Target, a bacterial DUF433 domain-containing protein: MSDRNIITIEPDKRAGKPCIRQMRITVYDVLAWLAAGMSHAEIVDDFPELTETDIRACLEFAADRNIL

Starting nanobody, numbered sequentially along its chain: DVQLVESGGGLVQAGGSLRLSCAASGFTDDPEYDYWGRQAPGKGREWVSGIQWDTGRPAYASSVKGRFTISRDNAKNTLYLQMNNLKPEDTALYYCARITESGGPLTHYWGQGTQVTVSS

A model of the two together, with the target as the first chain:
């Protein structure tokens, strides 16, 4: 289980897009992969630095924006 | 106008190879994700392989790992799919797609597709 700050925003990184931890993978990258039809297992298999918890954090981030 | 145009499909015997190309034009921003999908008759669309724009890292569906190779030529704005050891179950309409964030949230763009038919 990672801490509560899985999603980070840094102004000079990926043009300020929300990134996972200190990676260069953005929330938008993960959402695009899911929209393309990749499963969670396929994502983790090809991007092993990511975890299921990271993918769920991206989904929660997107859902929270829709609620707010 | 943005456009994705696939080519390279055809009829091939099982065990054979094909190389698909997808020429992109008219896009004014960098993509988030470029990918190949396929649709067999009577089935839904299936993701096959994609490439993360920033890193160039490829990803593959388990059914094609070790047989298919995705690549990108940024100078030609062209996405490729090298398909080796083709099987009859690979028969489908293959299309390329691009996801961008131009003008808002993630936007999908699709090509018309190129037919791949694998016979025994």
């Amino acid at each position: 289980m990672s801490d509560r700050n899985i999603i980070t925003i840094e102004p000079d990184k990926r043009a300020g897009k929300p990134c996972i931890r200190q990676m260069r993978i953005t929330v938008y990258d993960v959402l695009a992969w899911l929209a393309a039809g990749m499963s969670h297992a396929e994502i983790v298999d090809d991007f092993p630095e990511l975890t299921e918890t990271d993918i769920r954090a991206c989904l929660e981030f997107a859902a929270d924006r829709n609620i707010l | 106008d943005v456009q994705l145009v696939e080519s390279g499909g055809g009829l091939v015997q099982a065990g054979g190879s094909l190389r698909l190309s997808c020429a992109a034009s008219g896009f004014t921003d960098d993509p988030e994700y470029d990918y190949w999908g396929r649709q067999a008759p009577g089935k839904g669309r299936e993701w096959v392989s994609g490439i993360q724009w920033d890193t160039g890292r490829p990803a593959y569906a388990s059914s094609v790992k070790g047989r298919f190779t995705i690549s990108r030529d940024n100078a030609k704005n062209t996405l490729y799919l090298q398909m080796n050891n083709l099987k009859p179950e690979d028969t489908a309409l293959y299309y390329c797609a691009r996801i961008t964030e131009s003008g808002g949230p993630l936007t999908h763009y699709w090509g018309q597709g190129t037919q791949v038919t694998v016979s025994s």

All structures and effects on binding described here came from computational prediction, and none was measured in a laboratory.

## Trial 1: R57T

The predicted binding outlook for R57T, in the binder's CDR2, was negative relative to the starting design, which remained the baseline. The arginine had formed a salt bridge with target E49, hydrogen-bonded to the backbone of target D46 and rested against target F47. Threonine probably lacked the necessary reach and charge, though the variant could not be placed confidently.

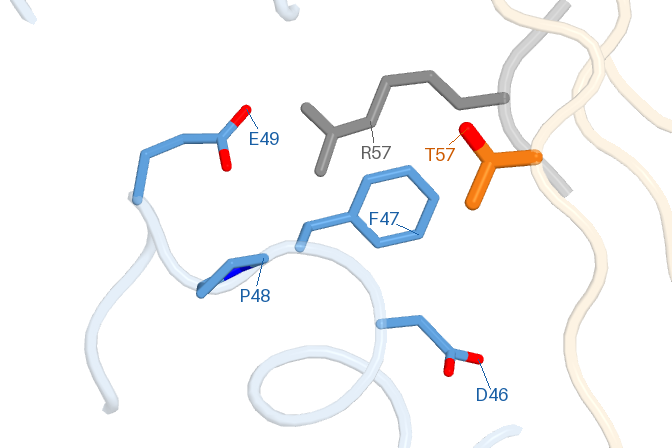
R57T beside target D46, F47 and E49, with the old side chain gray, the new one orange and target residues blue. Dashes in these pictures mark polar contacts in a single prediction; some don't hold up in repeat predictions, and the text doesn't count them.

## Trial 2: A59D

With A59D installed in CDR2, the nanobody was predicted to be a far inferior binder. The alanine had sat against target D46, so aspartate presumably brought like charges together. No reliable pose emerged to confirm this.

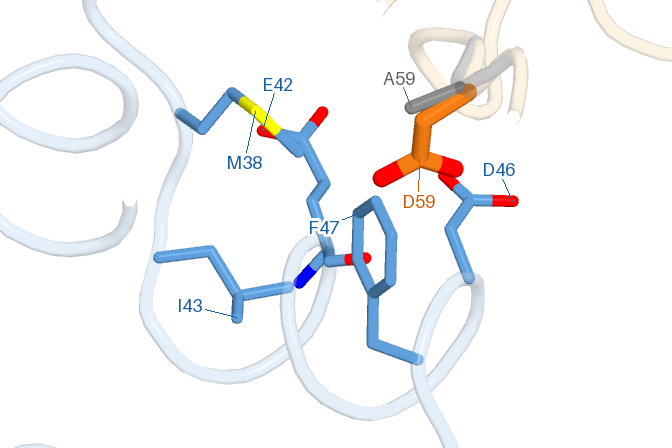
A59D laid onto the earlier design's pose, near target M38, E42, D46 and F47.

## Trial 3: D54E

Predicted binding after the CDR2 substitution D54E was about unchanged. Like aspartate, glutamate lay against target R14 and formed a salt bridge with target R24. It also paired with the charge of R14, but without evident benefit, and the baseline kept D54.

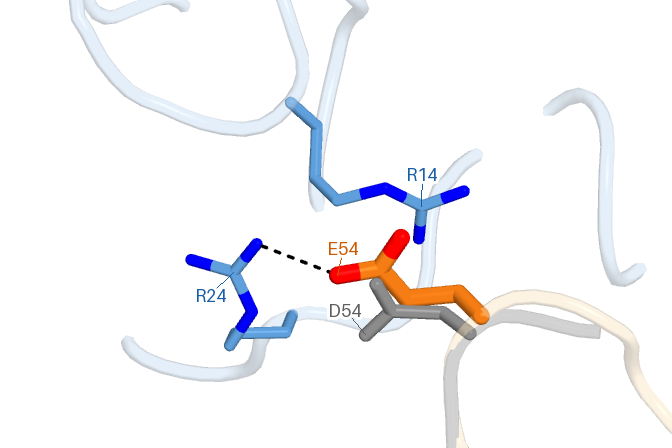
D54E with target R14 and R24.

## Trial 4: R57A

For R57A in CDR2, the computed binding outlook was negative. Alanine had no means of replacing the salt bridge to target E49 or the hydrogen bond to the target's D46 backbone. That was the likely cost, although the variant's position on the target was uncertain.

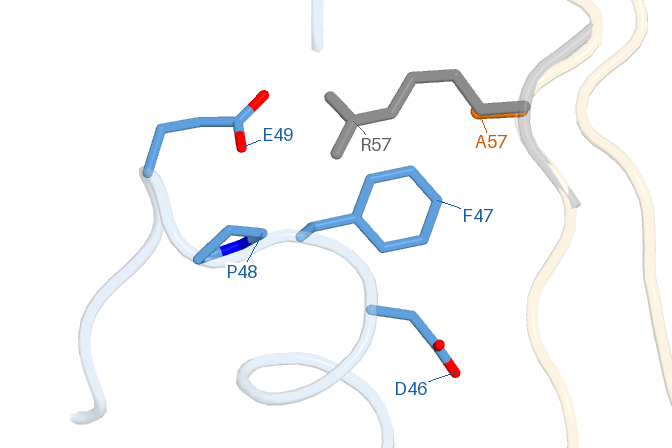
R57A superimposed on the earlier design's pose, beside target D46, F47 and E49.

## Trial 5: Y33F

With Y33F in CDR1, the nanobody was predicted to be a superior binder, and it became the baseline. The ring still touched target W33 and A36 but no longer M38. Elsewhere, binder A59 met target M38, and binder S62 gained a backbone hydrogen bond to target E42, which binder W47 stopped touching. Removing the hydroxyl may have suited this largely nonpolar patch.

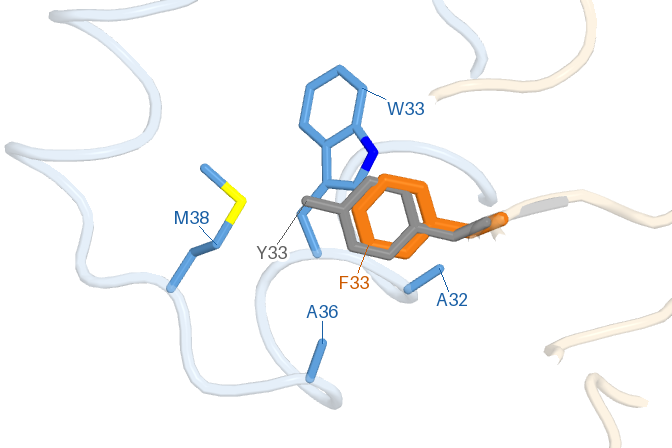
Y33F among target A32, W33, A36 and M38.

## Trial 6: R57I

Modelled binding after R57I in CDR2 was reduced. Isoleucine offered nonpolar bulk, which apparently could not replace arginine's interactions with target D46, F47 and E49. The pose was too uncertain to assign new contacts.

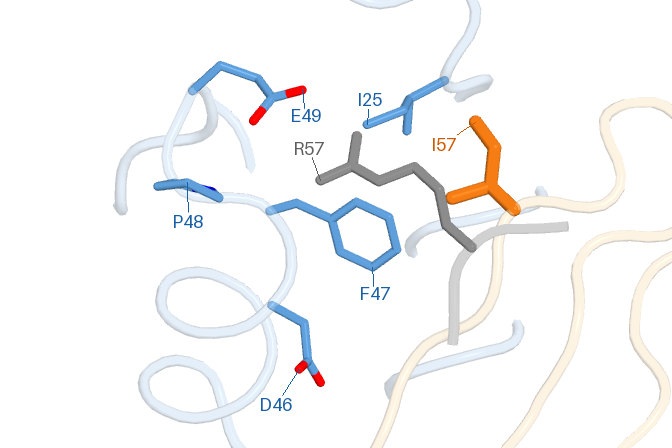
R57I near target I25, D46, F47 and E49.

## Trial 7: P105I

The predicted outlook for P105I in CDR3 was positive, and the substitution joined Y33F in the baseline. Proline had only grazed target I67, and isoleucine made no consistent contact, so direct interactions did not explain the gain. Binder E32 gained a hydrogen bond to target T26, and binder E32 and E101 both met target Y28, suggesting an indirect effect on how the loops sat.

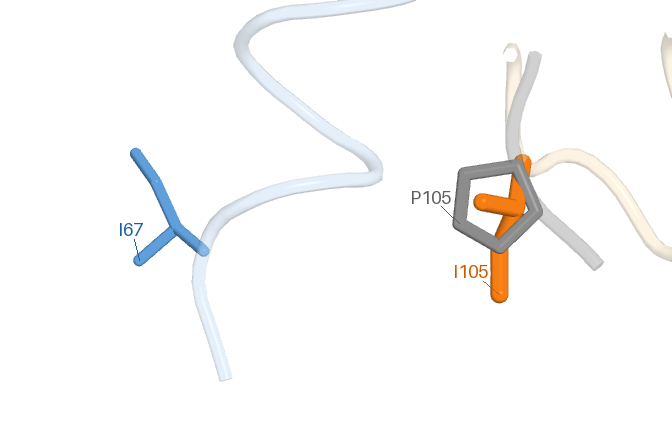
P105I with target I67.

## Trial 8: D54G

With D54G in CDR2, the nanobody was expected to be an inferior binder. In this baseline the aspartate formed salt bridges with target R14 and R24, whereas glycine had no lasting contact. Binder E32 also lost its salt bridge to target R14. Since glutamate had been tolerated, negative charge seemed more important here than exact length.

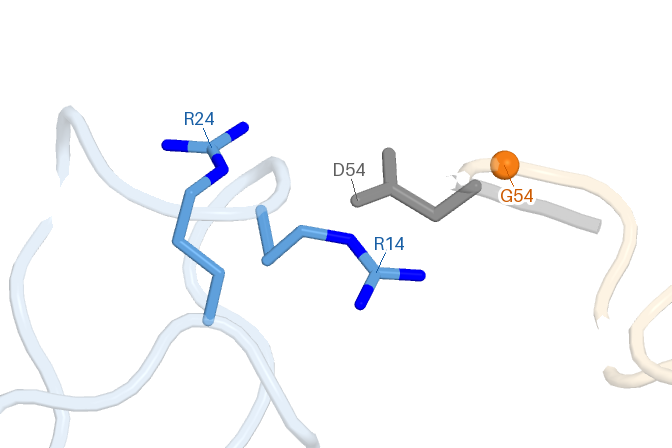
D54G beside target R14 and R24.

## Trial 9: Y35L

Computed binding after Y35L in CDR1 was essentially unchanged, and the baseline kept Y35. Leucine touched target A36 as tyrosine had, suggesting that this contact needed no aromatic ring. Binder W47 traded its contact with target A36 for packing and a hydrogen bond with target E42, while binder E32 lost its hydrogen bond to target T26.

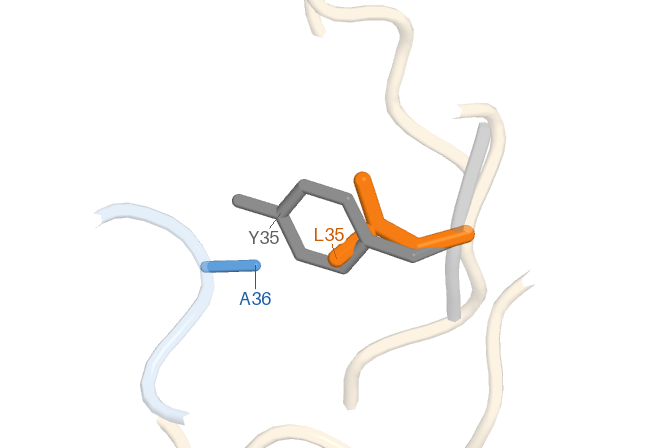
Y35L next to target A36.

## Trial 10: Q52R

The modelled binding outlook for Q52R in CDR2 was negative. Glutamine had hydrogen-bonded to target D29 and leaned on target W33. Arginine kept the W33 contact and formed a salt bridge with D29, but brought its charge close to target R14. Binder E32 also lost its interactions with target R14, T26 and Y28. Repulsion and these losses plausibly outweighed the new salt bridge.

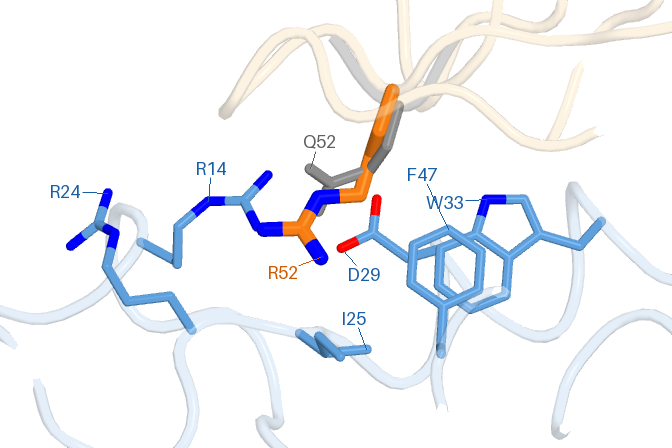
Q52R among target R14, D29 and W33.

## Trial 11: R57F

Carrying R57F in CDR2, the nanobody was predicted to be a poorer binder. Phenylalanine preserved the contact with target F47, which binder A59 now touched too. The salt bridge to target E49 and the hydrogen bond to the target's D46 backbone disappeared, and aromatic packing apparently did not compensate.

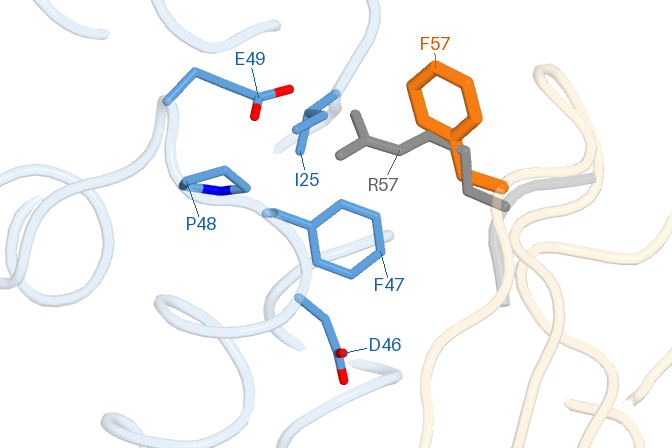
R57F beside target D46, F47 and E49.

## Trial 12: A59K

Predicted binding after A59K in CDR2 was reduced. Alanine had fitted against target M38 and D46. Lysine kept M38, reached target W33 and formed a salt bridge with D46. Binder Q52 gained a hydrogen bond to target W33 and binder R57 a salt bridge to target D46, but binder E32 lost its hold on target R14, T26 and Y28. The longer side chain may have shifted the binder unfavorably despite its complementary charge.

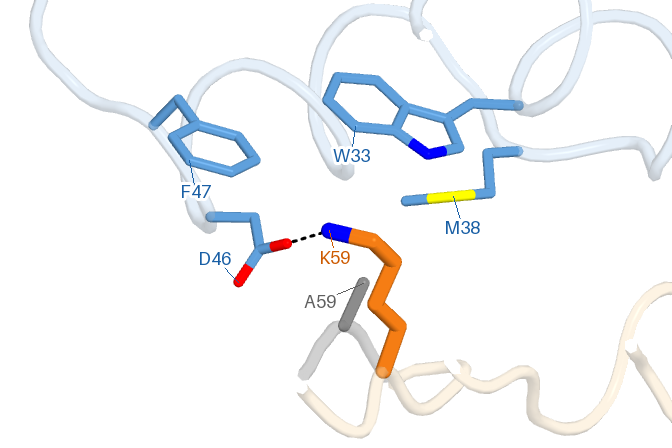
A59K among target W33, M38, D46 and F47.

## Trial 13: A59N

For A59N in CDR2, the predicted outlook was negative. Asparagine retained alanine's contacts with target M38 and D46 and added target F47, while binder W47 touched target E42. These contacts did not explain the decline. Taken with aspartate and lysine, the result suggested that the site preferred a small nonpolar side chain.

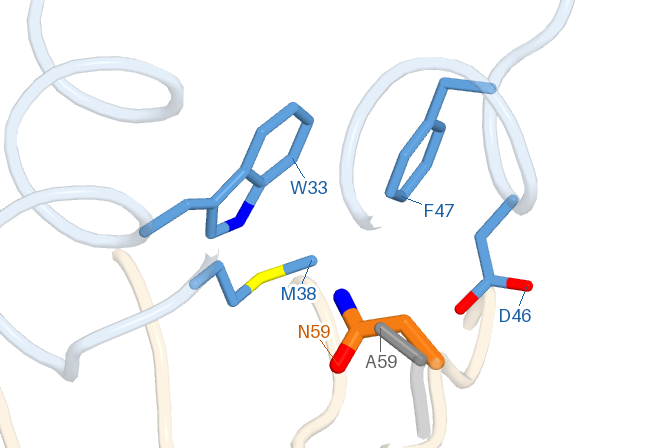
A59N near target M38, D46 and F47.

## Trial 14: E32T

With E32T installed in CDR1, the nanobody was predicted to be a stronger binder, and the substitution was carried into the baseline. Glutamate had formed salt bridges with target R14 and K17, hydrogen-bonded to target T26 and touched target Y28, but lay close to the negative charge of target D29. Threonine exchanged all of this for a hydrogen bond to D29. Binder F33 also met target M38, and binder E101 settled against target K17. Relief of the repulsion was probably worth more than the lost salt bridges.

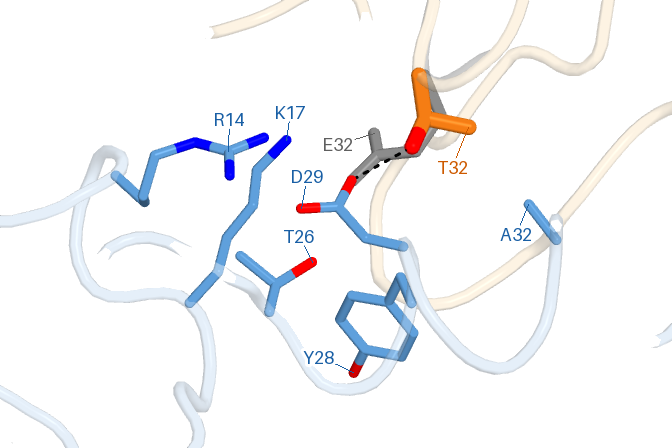
E32T among target R14, K17, T26, Y28 and D29.

## Trial 15: I99K

Computed binding after I99K in CDR3 was weaker. Isoleucine had touched target A32, and lysine extended the contact to target A35 and A36. These alanines offered no partner for a charge, so partly shielding the lysine from water may have cost more than the added packing returned.

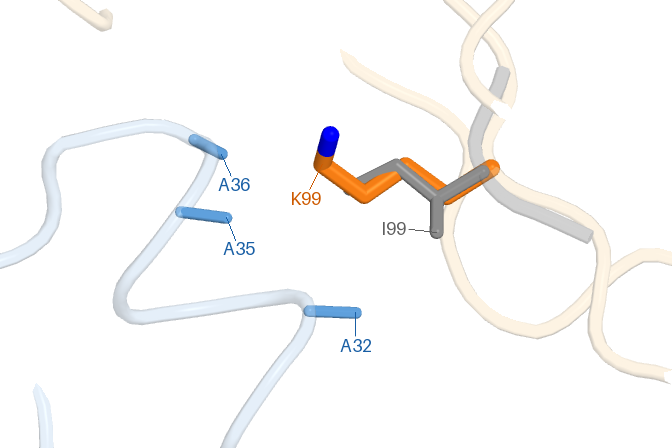
I99K with target A32, A35 and A36.

## Trial 16: R57V

The predicted binding outlook for R57V in CDR2 was negative. Valine stayed against target F47, joined by binder A59, but lost arginine's polar bonds to target D46 and E49. As with phenylalanine, nonpolar contact alone seemed insufficient.

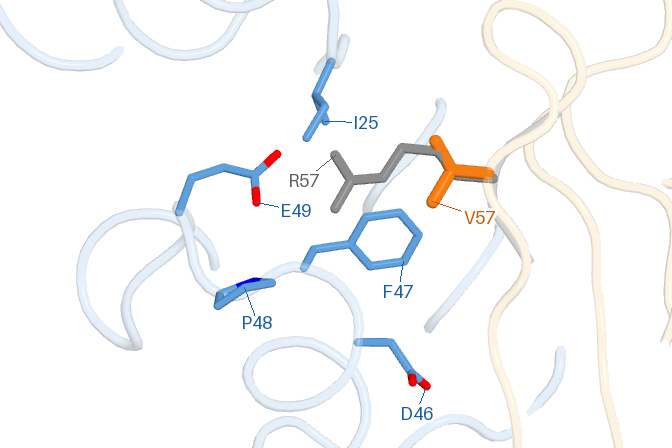
R57V beside target D46, F47 and E49.

## The best design

The best design combined E32T, Y33F and P105I. Its predicted binding was far better than that of the starting nanobody, and its modelled interface was moderately confident.

Final sequence: DVQLVESGGGLVQAGGSLRLSCAASGFTDDPTFDYWGRQAPGKGREWVSGIQWDTGRPAYASSVKGRFTISRDNAKNTLYLQMNNLKPEDTALYYCARITESGGILTHYWGQGTQVTVSS

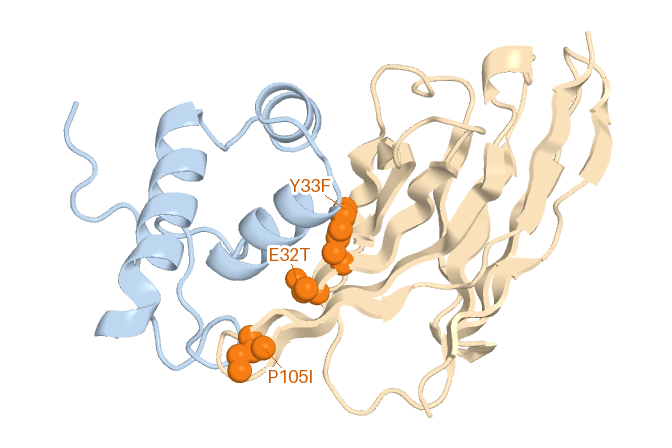
The whole final complex, with the target pale blue, the binder pale orange and the side chains changed by E32T, Y33F and P105I as orange spheres.

## What the target wanted

The predictions favored complementary charges in the binder's CDR2. Binder R57, facing target D46, F47 and E49, outperformed every replacement tried, and either acidic residue at binder position 54 suited target R14 and R24. In the framework, binder Y60, S62 and K65 made polar contacts with the acidic stretch of target E42, D45 and D46, though they were never varied.

The nonpolar surface around target A32, W33, A36 and M38 favored hydrophobic partners: phenylalanine at binder position 33, isoleucine at 99, and tyrosine or leucine at 35, with binder W47 alongside. Near target D29, neutral hydrogen-bonding side chains did best, namely binder T32 and Q52. Isoleucine was preferred to proline at binder position 105, apparently indirectly.

The predictions argued against larger polar or charged replacements for binder A59, especially aspartate, and against glutamate at 32, arginine at 52, glycine at 54 and lysine at 99. Extra contacts, even salt bridges, did not reliably improve predicted binding, and neighboring charges and available room appeared to matter as well.